Interviewer: What surface of the target does the binder cover?

Designer: A mostly helical face of the bacterial ribosomal silencing factor RsfS, where acidic and basic side chains lie among leucines. The structures and outcomes here are computed predictions about that interface, not measurements.

Interviewer: The target reads: MEARKKALLAARLAEERKAEDVVVLDMRKVANFCDYFVICSAASQRRAAAIAELIEETFDQHGLVLKSVEGKREGVWILLDYSDIVIHIFFKDVRDYYSLDRLWADAKKVNVRGSRKTTPVTP

The starting antibody Fv, numbered sequentially along each chain, is: VH: EVQLVQSGAEVKKPGASVKVSCKASGYTLDLHIVHWVRQAPGQGLEWIGGILPVFDEAKYRQKFQGRVTMTADTSTSTVYMELSSLRSEDTAVYYCARKIQIERGGRESSAIAVWGQGTLVTVSS VL: DVQVTQSPSSLSASVGDRVTITCRSSQSLLSSIGRQRLSWYLHKPGKAPQLLIYEASNRASGVPDRFSGSGSGTDFTLTISSLQPEDFATYYCMQTLQTPYTFGQGTKVEIK

Folding the sequences together gives this model.
Amino acid sequence: MEARKKALLAARLAEERKAEDVVVLDMRKVANFCDYFVICSAASQRRAAAIAELIEETFDQHGLVLKSVEGKREGVWILLDYSDIVIHIFFKDVRDYYSLDRLWADAKKVNVRGSRKTTPVTP
Amino acid sequence: EVQLVQSGAEVKKPGASVKVSCKASGYTLDLHIVHWVRQAPGQGLEWIGGILPVFDEAKYRQKFQGRVTMTADTSTSTVYMELSSLRSEDTAVYYCARKIQIERGGRESSAIAVWGQGTLVTVSS
Amino acid sequence: DVQVTQSPSSLSASVGDRVTITCRSSQSLLSSIGRQRLSWYLHKPGKAPQLLIYEASNRASGVPDRFSGSGSGTDFTLTISSLQPEDFATYYCMQTLQTPYTFGQGTKVEIK
């Protein structure tokens, strides 16, 4: 599965599990260690862990190998490293402290909901 | 309540094609792989393939590659499996199935637990 | 491809008996996130398969506690501690570590 599709799938799974402030950043022009960041917030540390669990379980079903995971036990800042994408899940109270989306402001935001094949809207 | 409802039984001649539908309800179709499994008379269960509707991307067991096409129509919450160049050994009950998320002790798991009722496809001359 | 092999192919037992079915995989079913990707199903003619056990040892919702699963890696066991009349069925293990997903050949349990 292409890196962009992995990032979009992770973002959509995060939203399904009630993540807030979900952002996908195209890192290809600003960094050499991955292609995309997925950044989201959770209302609680328990929800942050639940979001991480859903992504890990779904990605495992797709044969996507987790390179490393950090912070999952605490649920304050969870990092899931799938090599070409990196997923950041914050307990919302610490999201602004780390300011990753401001730190990487030069990265282009990817539209999580745009161009979806599966949900044409007809009034 | 997550449900999968399949189209009715079909009788086909060798060389024809069959298209079985699987209508989903109780969830948003696009993010969840729909799997297809069959059982021929006197045989065990056999996985055919699966489709991820959001990207219209399918994986097939190699023996079906070139004869099977899986598609999704999210506007009708329906997945289709089309099997072409039918042979008598394709006579089987065809199931669609999907994983459900299972929360246990704070952990997220999944397993294939929701199945359609099955569609009998009979291939005879 | 990952192969899974069940034993026995069939068995006969009386109500109240302890029944044990084994499943052996051609490779470890431990995923990169530490999950045992083996499930057990009950299948009766004319009905869809029913999930009994997932991740080797976890009972699915609504499944009686007489059903238990154990094992890891390549060797797995389904146990029915006290067979009931409704347990007359064919049982399958299935690996979901990688595509193509594969089932064991099935174990038909007949009540004497």

What happens with heavy-chain V54K and Q101Y plus light-chain S31M?

Designer: Heavy-chain V54 grazes target R12 and K117, and heavy-chain Q101 grazes target L54 and E57. Light-chain S31 hydrogen-bonds to target D60. The mutant ranks far worse than the start. It has no reliable pose, so the cause is unclear.

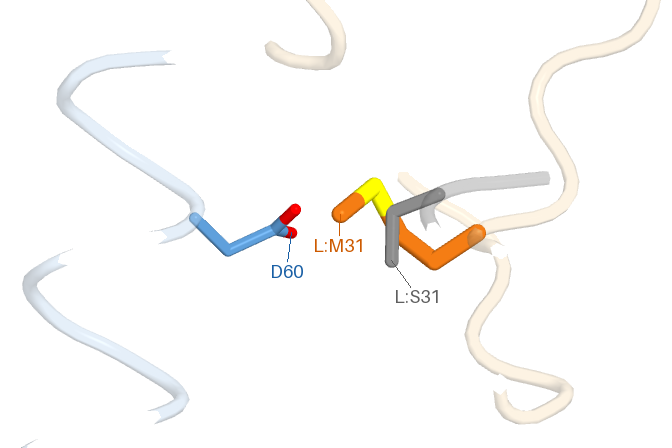
Light-chain S31M overlaid on the starting pose near target D60, with the old side chain gray, the new orange and the target blue. Here and below, any dashes link polar atoms that lie close in one sampled model; the text follows the consensus of the predictions, so the two can differ.

Interviewer: And light-chain I33T?

Designer: That isoleucine rests against target E56 and D60. Threonine is expected to reduce affinity greatly. Its placement is uncertain, but a smaller, polar side chain may cover those residues' carbon stems poorly.

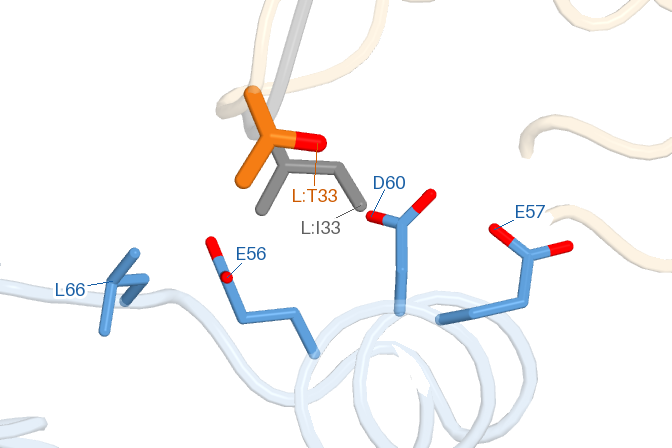
Light-chain I33T on the starting pose, with target E56, E57, D60 and L66.

Interviewer: How about light-chain S31G, R35K and R37G together?

Designer: The serine hydrogen-bonds to target D60. Light-chain R35 forms salt bridges with target E53 and E57, and light-chain R37 with target E57 and D60. This mutant ranks far worse. No dependable structure emerges, though weaker pairing with the acidic patch is plausible.

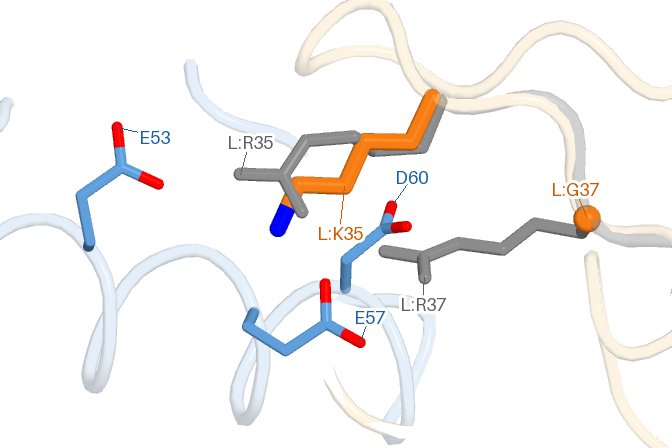
Light-chain R35K and R37G on the starting pose, with target E53, E57 and D60.

Interviewer: What does heavy-chain E57D do?

Designer: The glutamate lies against target K5 and forms a salt bridge with it. Aspartate is expected to reduce affinity. The new geometry is unresolved, but the charge is unchanged, which suggests that reach matters.

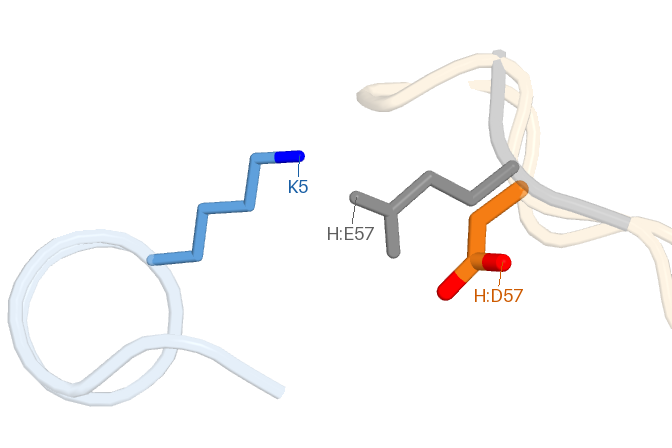
Heavy-chain E57D beside target K5.

Interviewer: And heavy-chain L31K?

Designer: Leucine leans on target R12. With lysine, the design ranks worse. Its contacts are uncertain, though a positive charge beside arginine could be repelled.

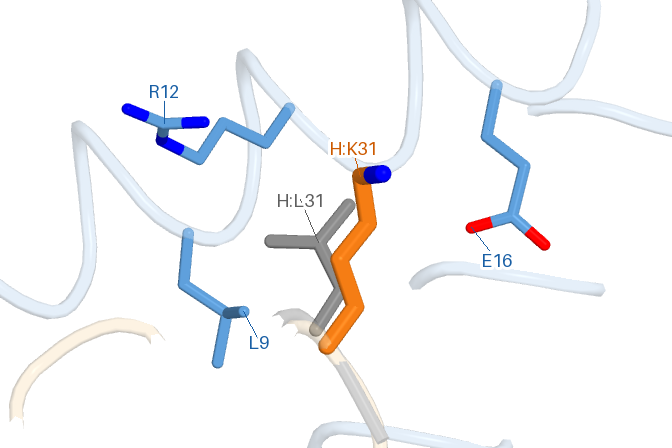
Heavy-chain L31K with target L9, R12 and E16.

Interviewer: What of heavy-chain F55S, E57S and S110I?

Designer: The phenylalanine touches target K5 and L8, the glutamate pairs with target K5, and the serine hydrogen-bonds to target E57 and Q61. A large reduction in affinity is expected. Lost contact around target K5 may contribute, but the pose is unreliable and no mutation is isolated.

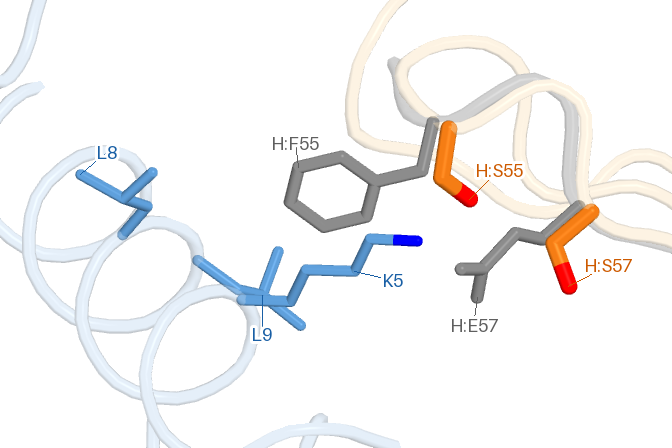
Heavy-chain F55S and E57S on the starting pose, with target K5, L8 and L9.

Interviewer: How do heavy-chain D30T, R107S and S110P fare?

Designer: The aspartate pairs with target R12 and R116. The arginine pairs with target E53, though close to the like charge of target K72, and the serine bonds to target E57 and Q61. The combination ranks far worse. Without a trustworthy structure, lost salt bridges and proline's constraint on the backbone are only possible reasons.

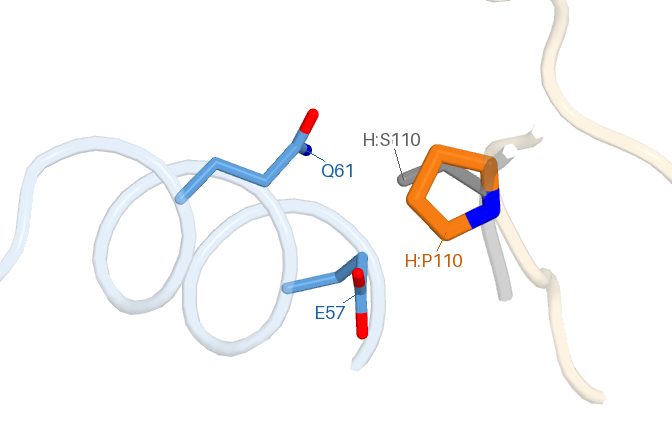
Heavy-chain S110P with target E57 and Q61.

Interviewer: And light-chain R37L?

Designer: This arginine bridges target E57 and D60. Leucine ranks worse. Where it settles is unclear, but it has no charge to offer those acids.

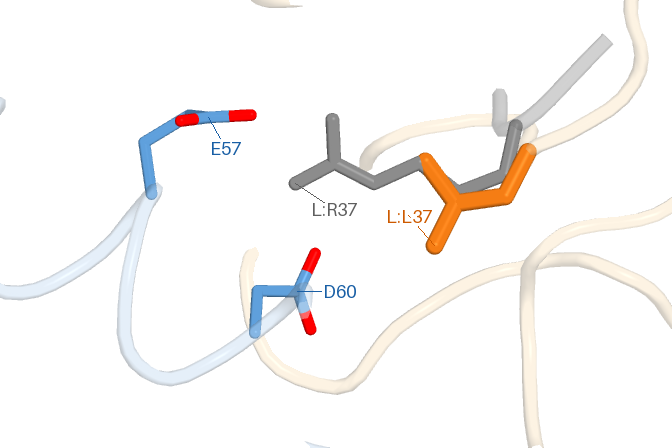
Light-chain R37L with target E57 and D60.

Interviewer: What about heavy-chain I33L and P53L with light-chain S31G?

Designer: The isoleucine contacts target H62, the proline has no consistent partner on the target, and the serine bonds to target D60. Together the mutations are expected to reduce affinity. The modelled pose is too uncertain to explain why.

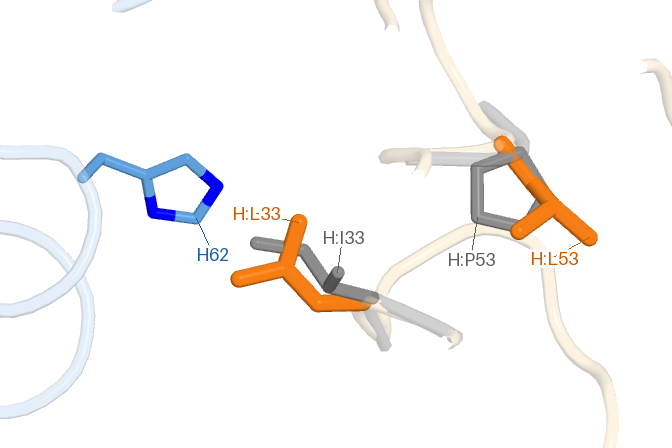
Heavy-chain I33L and P53L with target H62.

Interviewer: Take heavy-chain L31E with light-chain S31H and R35K.

Designer: The leucine meets target R12, the serine target D60, and the arginine target E53 and E57. The mutant ranks far worse and lacks a credible pose. Lysine keeps the charge but may not span both acids as arginine does, although any of these mutations could be responsible.

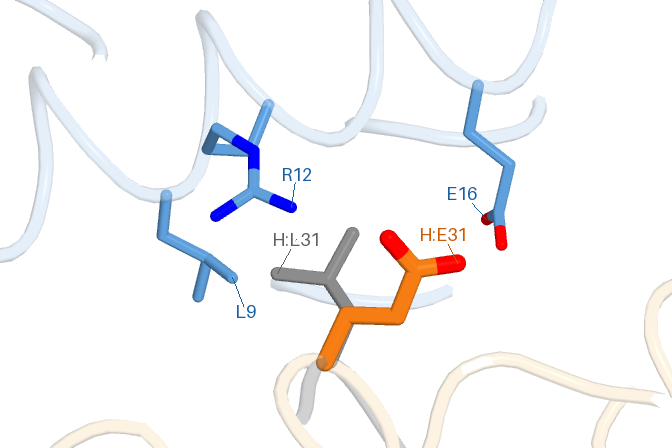
Heavy-chain L31E on the starting pose, with target L9, R12 and E16.

Interviewer: And heavy-chain L52F and E108D with light-chain R37P?

Designer: The leucine just brushes target M1 and H62. The glutamate pairs with target R17, lies against target E53 and L54, and makes a backbone hydrogen bond to that E53. The arginine bridges target E57 and D60. Predicted affinity is sharply reduced. The new contacts are unknown, but proline removes a charge and might distort its loop.

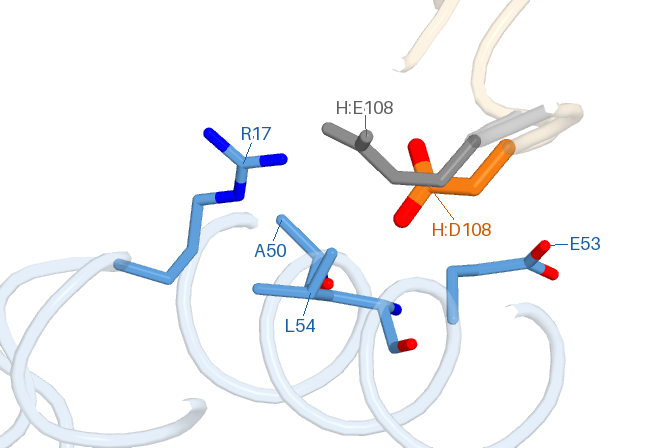
Heavy-chain E108D on the starting pose, with target R17, A50, E53 and L54.

Interviewer: What does light-chain R37G do alone?

Designer: It replaces the same partner of target E57 and D60, and ranks far worse than the start, which is still the running best. No firm pose results. Glycine may cost more than leucine because it gives up bulk and loosens the loop as well as losing the charge.

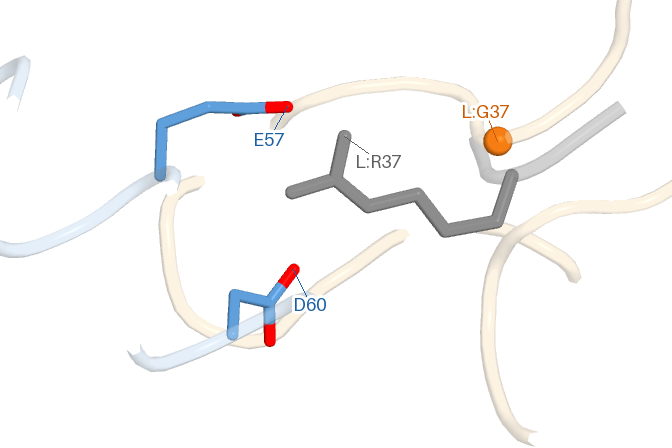
Light-chain R37G with target E57 and D60.

Interviewer: How about heavy-chain E108I?

Designer: This CDR-H3 glutamate pairs with target R17 while lying along target E53 and L54. The mutant ranks far better and becomes the running best. Isoleucine keeps the packing and the backbone bond to target E53. Heavy-chain E103 takes over the salt bridge to target R17, and heavy-chain F55 gains contact with target L9. A spot between an acid and a leucine probably suits a hydrophobic side chain better than another acid.

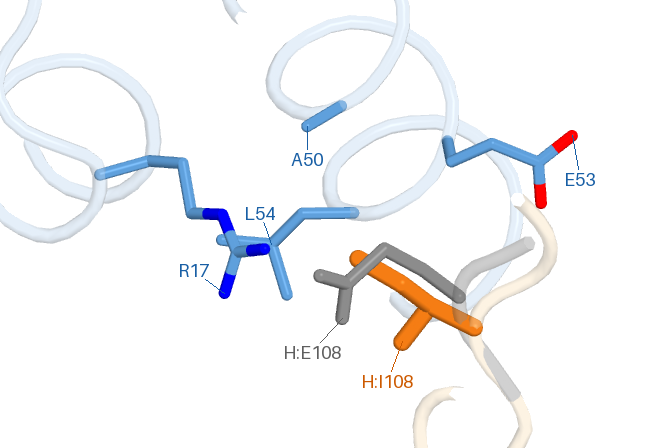
Heavy-chain E108I with target R17, A50, E53 and L54.

Interviewer: On that background, what does heavy-chain S110L do?

Designer: The serine hydrogen-bonds to target E57 and Q61 and also rests against the former. The ranking is essentially unchanged, so leucine is not kept. It makes backbone hydrogen bonds to both residues and nestles against target E57, T58 and Q61. Elsewhere, heavy-chain Q101, R107 and I108 gain contacts with target E16, E53 and A50, respectively. The added contacts may simply offset the loss of serine's hydroxyl.

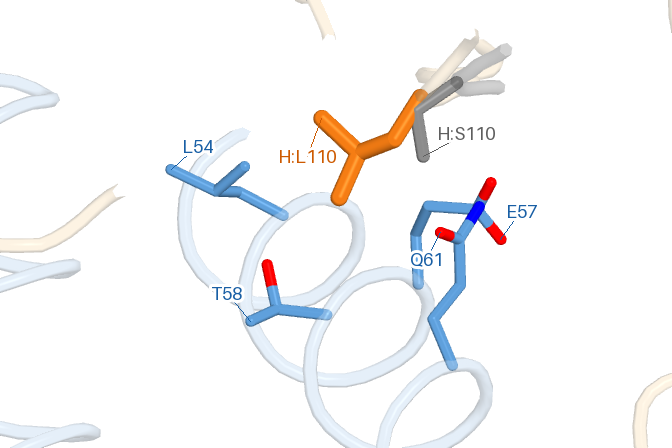
Heavy-chain S110L with target L54, E57, T58 and Q61.

Interviewer: And heavy-chain L31I and S110L with light-chain S32R?

Designer: In the running best, heavy-chain L31 touches target R12, heavy-chain S110 bonds to target E57 and Q61, and light-chain S32 bonds to target D60. The combination is expected to enhance affinity and is carried forward.

Heavy-chain I31 reaches target L9, R12 and L13, heavy-chain L110 again covers target E57, T58 and Q61, and light-chain R32 trades the hydrogen bond for packing against target V65. Heavy-chain Q101 bonds to target E16 and light-chain R37 meets target Q61, while heavy-chain F55 loses target L9. Broader nonpolar contact may explain the gain. Heavy-chain S110L is neutral alone, so at least one companion seems necessary, but neither can be singled out.

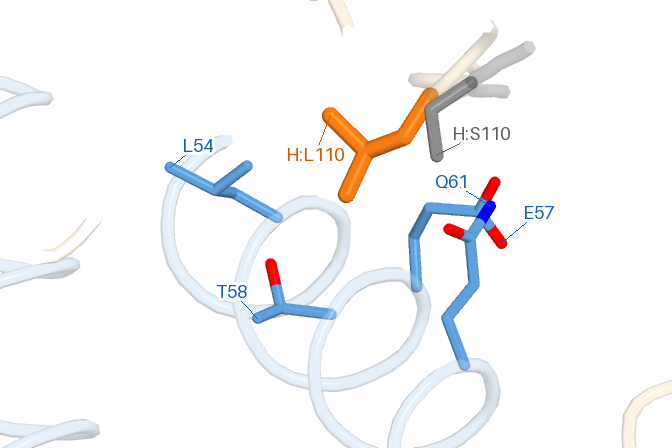
Heavy-chain S110L in the combined mutant, with target L54, E57, T58 and Q61.

Interviewer: Which design ranks best overall?

Designer: The one with heavy-chain L31I, E108I and S110L and light-chain S32R. It ranks far better than the start, and its interface is confidently predicted. Its sequence is: VH: EVQLVQSGAEVKKPGASVKVSCKASGYTLDIHIVHWVRQAPGQGLEWIGGILPVFDEAKYRQKFQGRVTMTADTSTSTVYMELSSLRSEDTAVYYCARKIQIERGGRISLAIAVWGQGTLVTVSS VL: DVQVTQSPSSLSASVGDRVTITCRSSQSLLSRIGRQRLSWYLHKPGKAPQLLIYEASNRASGVPDRFSGSGSGTDFTLTISSLQPEDFATYYCMQTLQTPYTFGQGTKVEIK

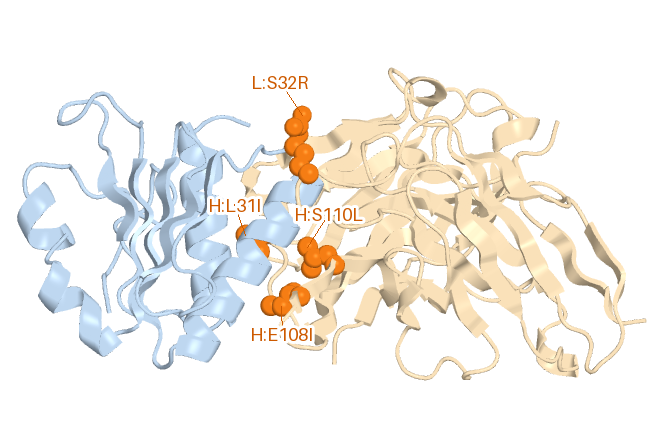
The final complex, target pale blue and binder pale orange, with side chains that differ from the start as orange spheres.

Interviewer: So what does this target want from a binder?

Designer: The predictions favor arginines at light-chain 35 and 37 facing the acidic patch of target E53, E57 and D60, with the direct evidence at 37. Beside them, light-chain I33 supplies nonpolar bulk and light-chain S31 a hydrogen bond. The target's basic K5, R12 and R17 are met by the acids heavy-chain E57, D30 and E103, respectively.

They also favor hydrophobic packing, most clearly isoleucine at heavy-chain 108 against target A50, E53 and L54. Heavy-chain I31 and L110 and light-chain R32 are supported as a set.

They argue against leucine or glycine at light-chain 37, threonine at light-chain 33, lysine at heavy-chain 31, and a shorter acid at heavy-chain 57. A salt bridge appears worth trading for packing where, as at heavy-chain 108, another residue can take it over.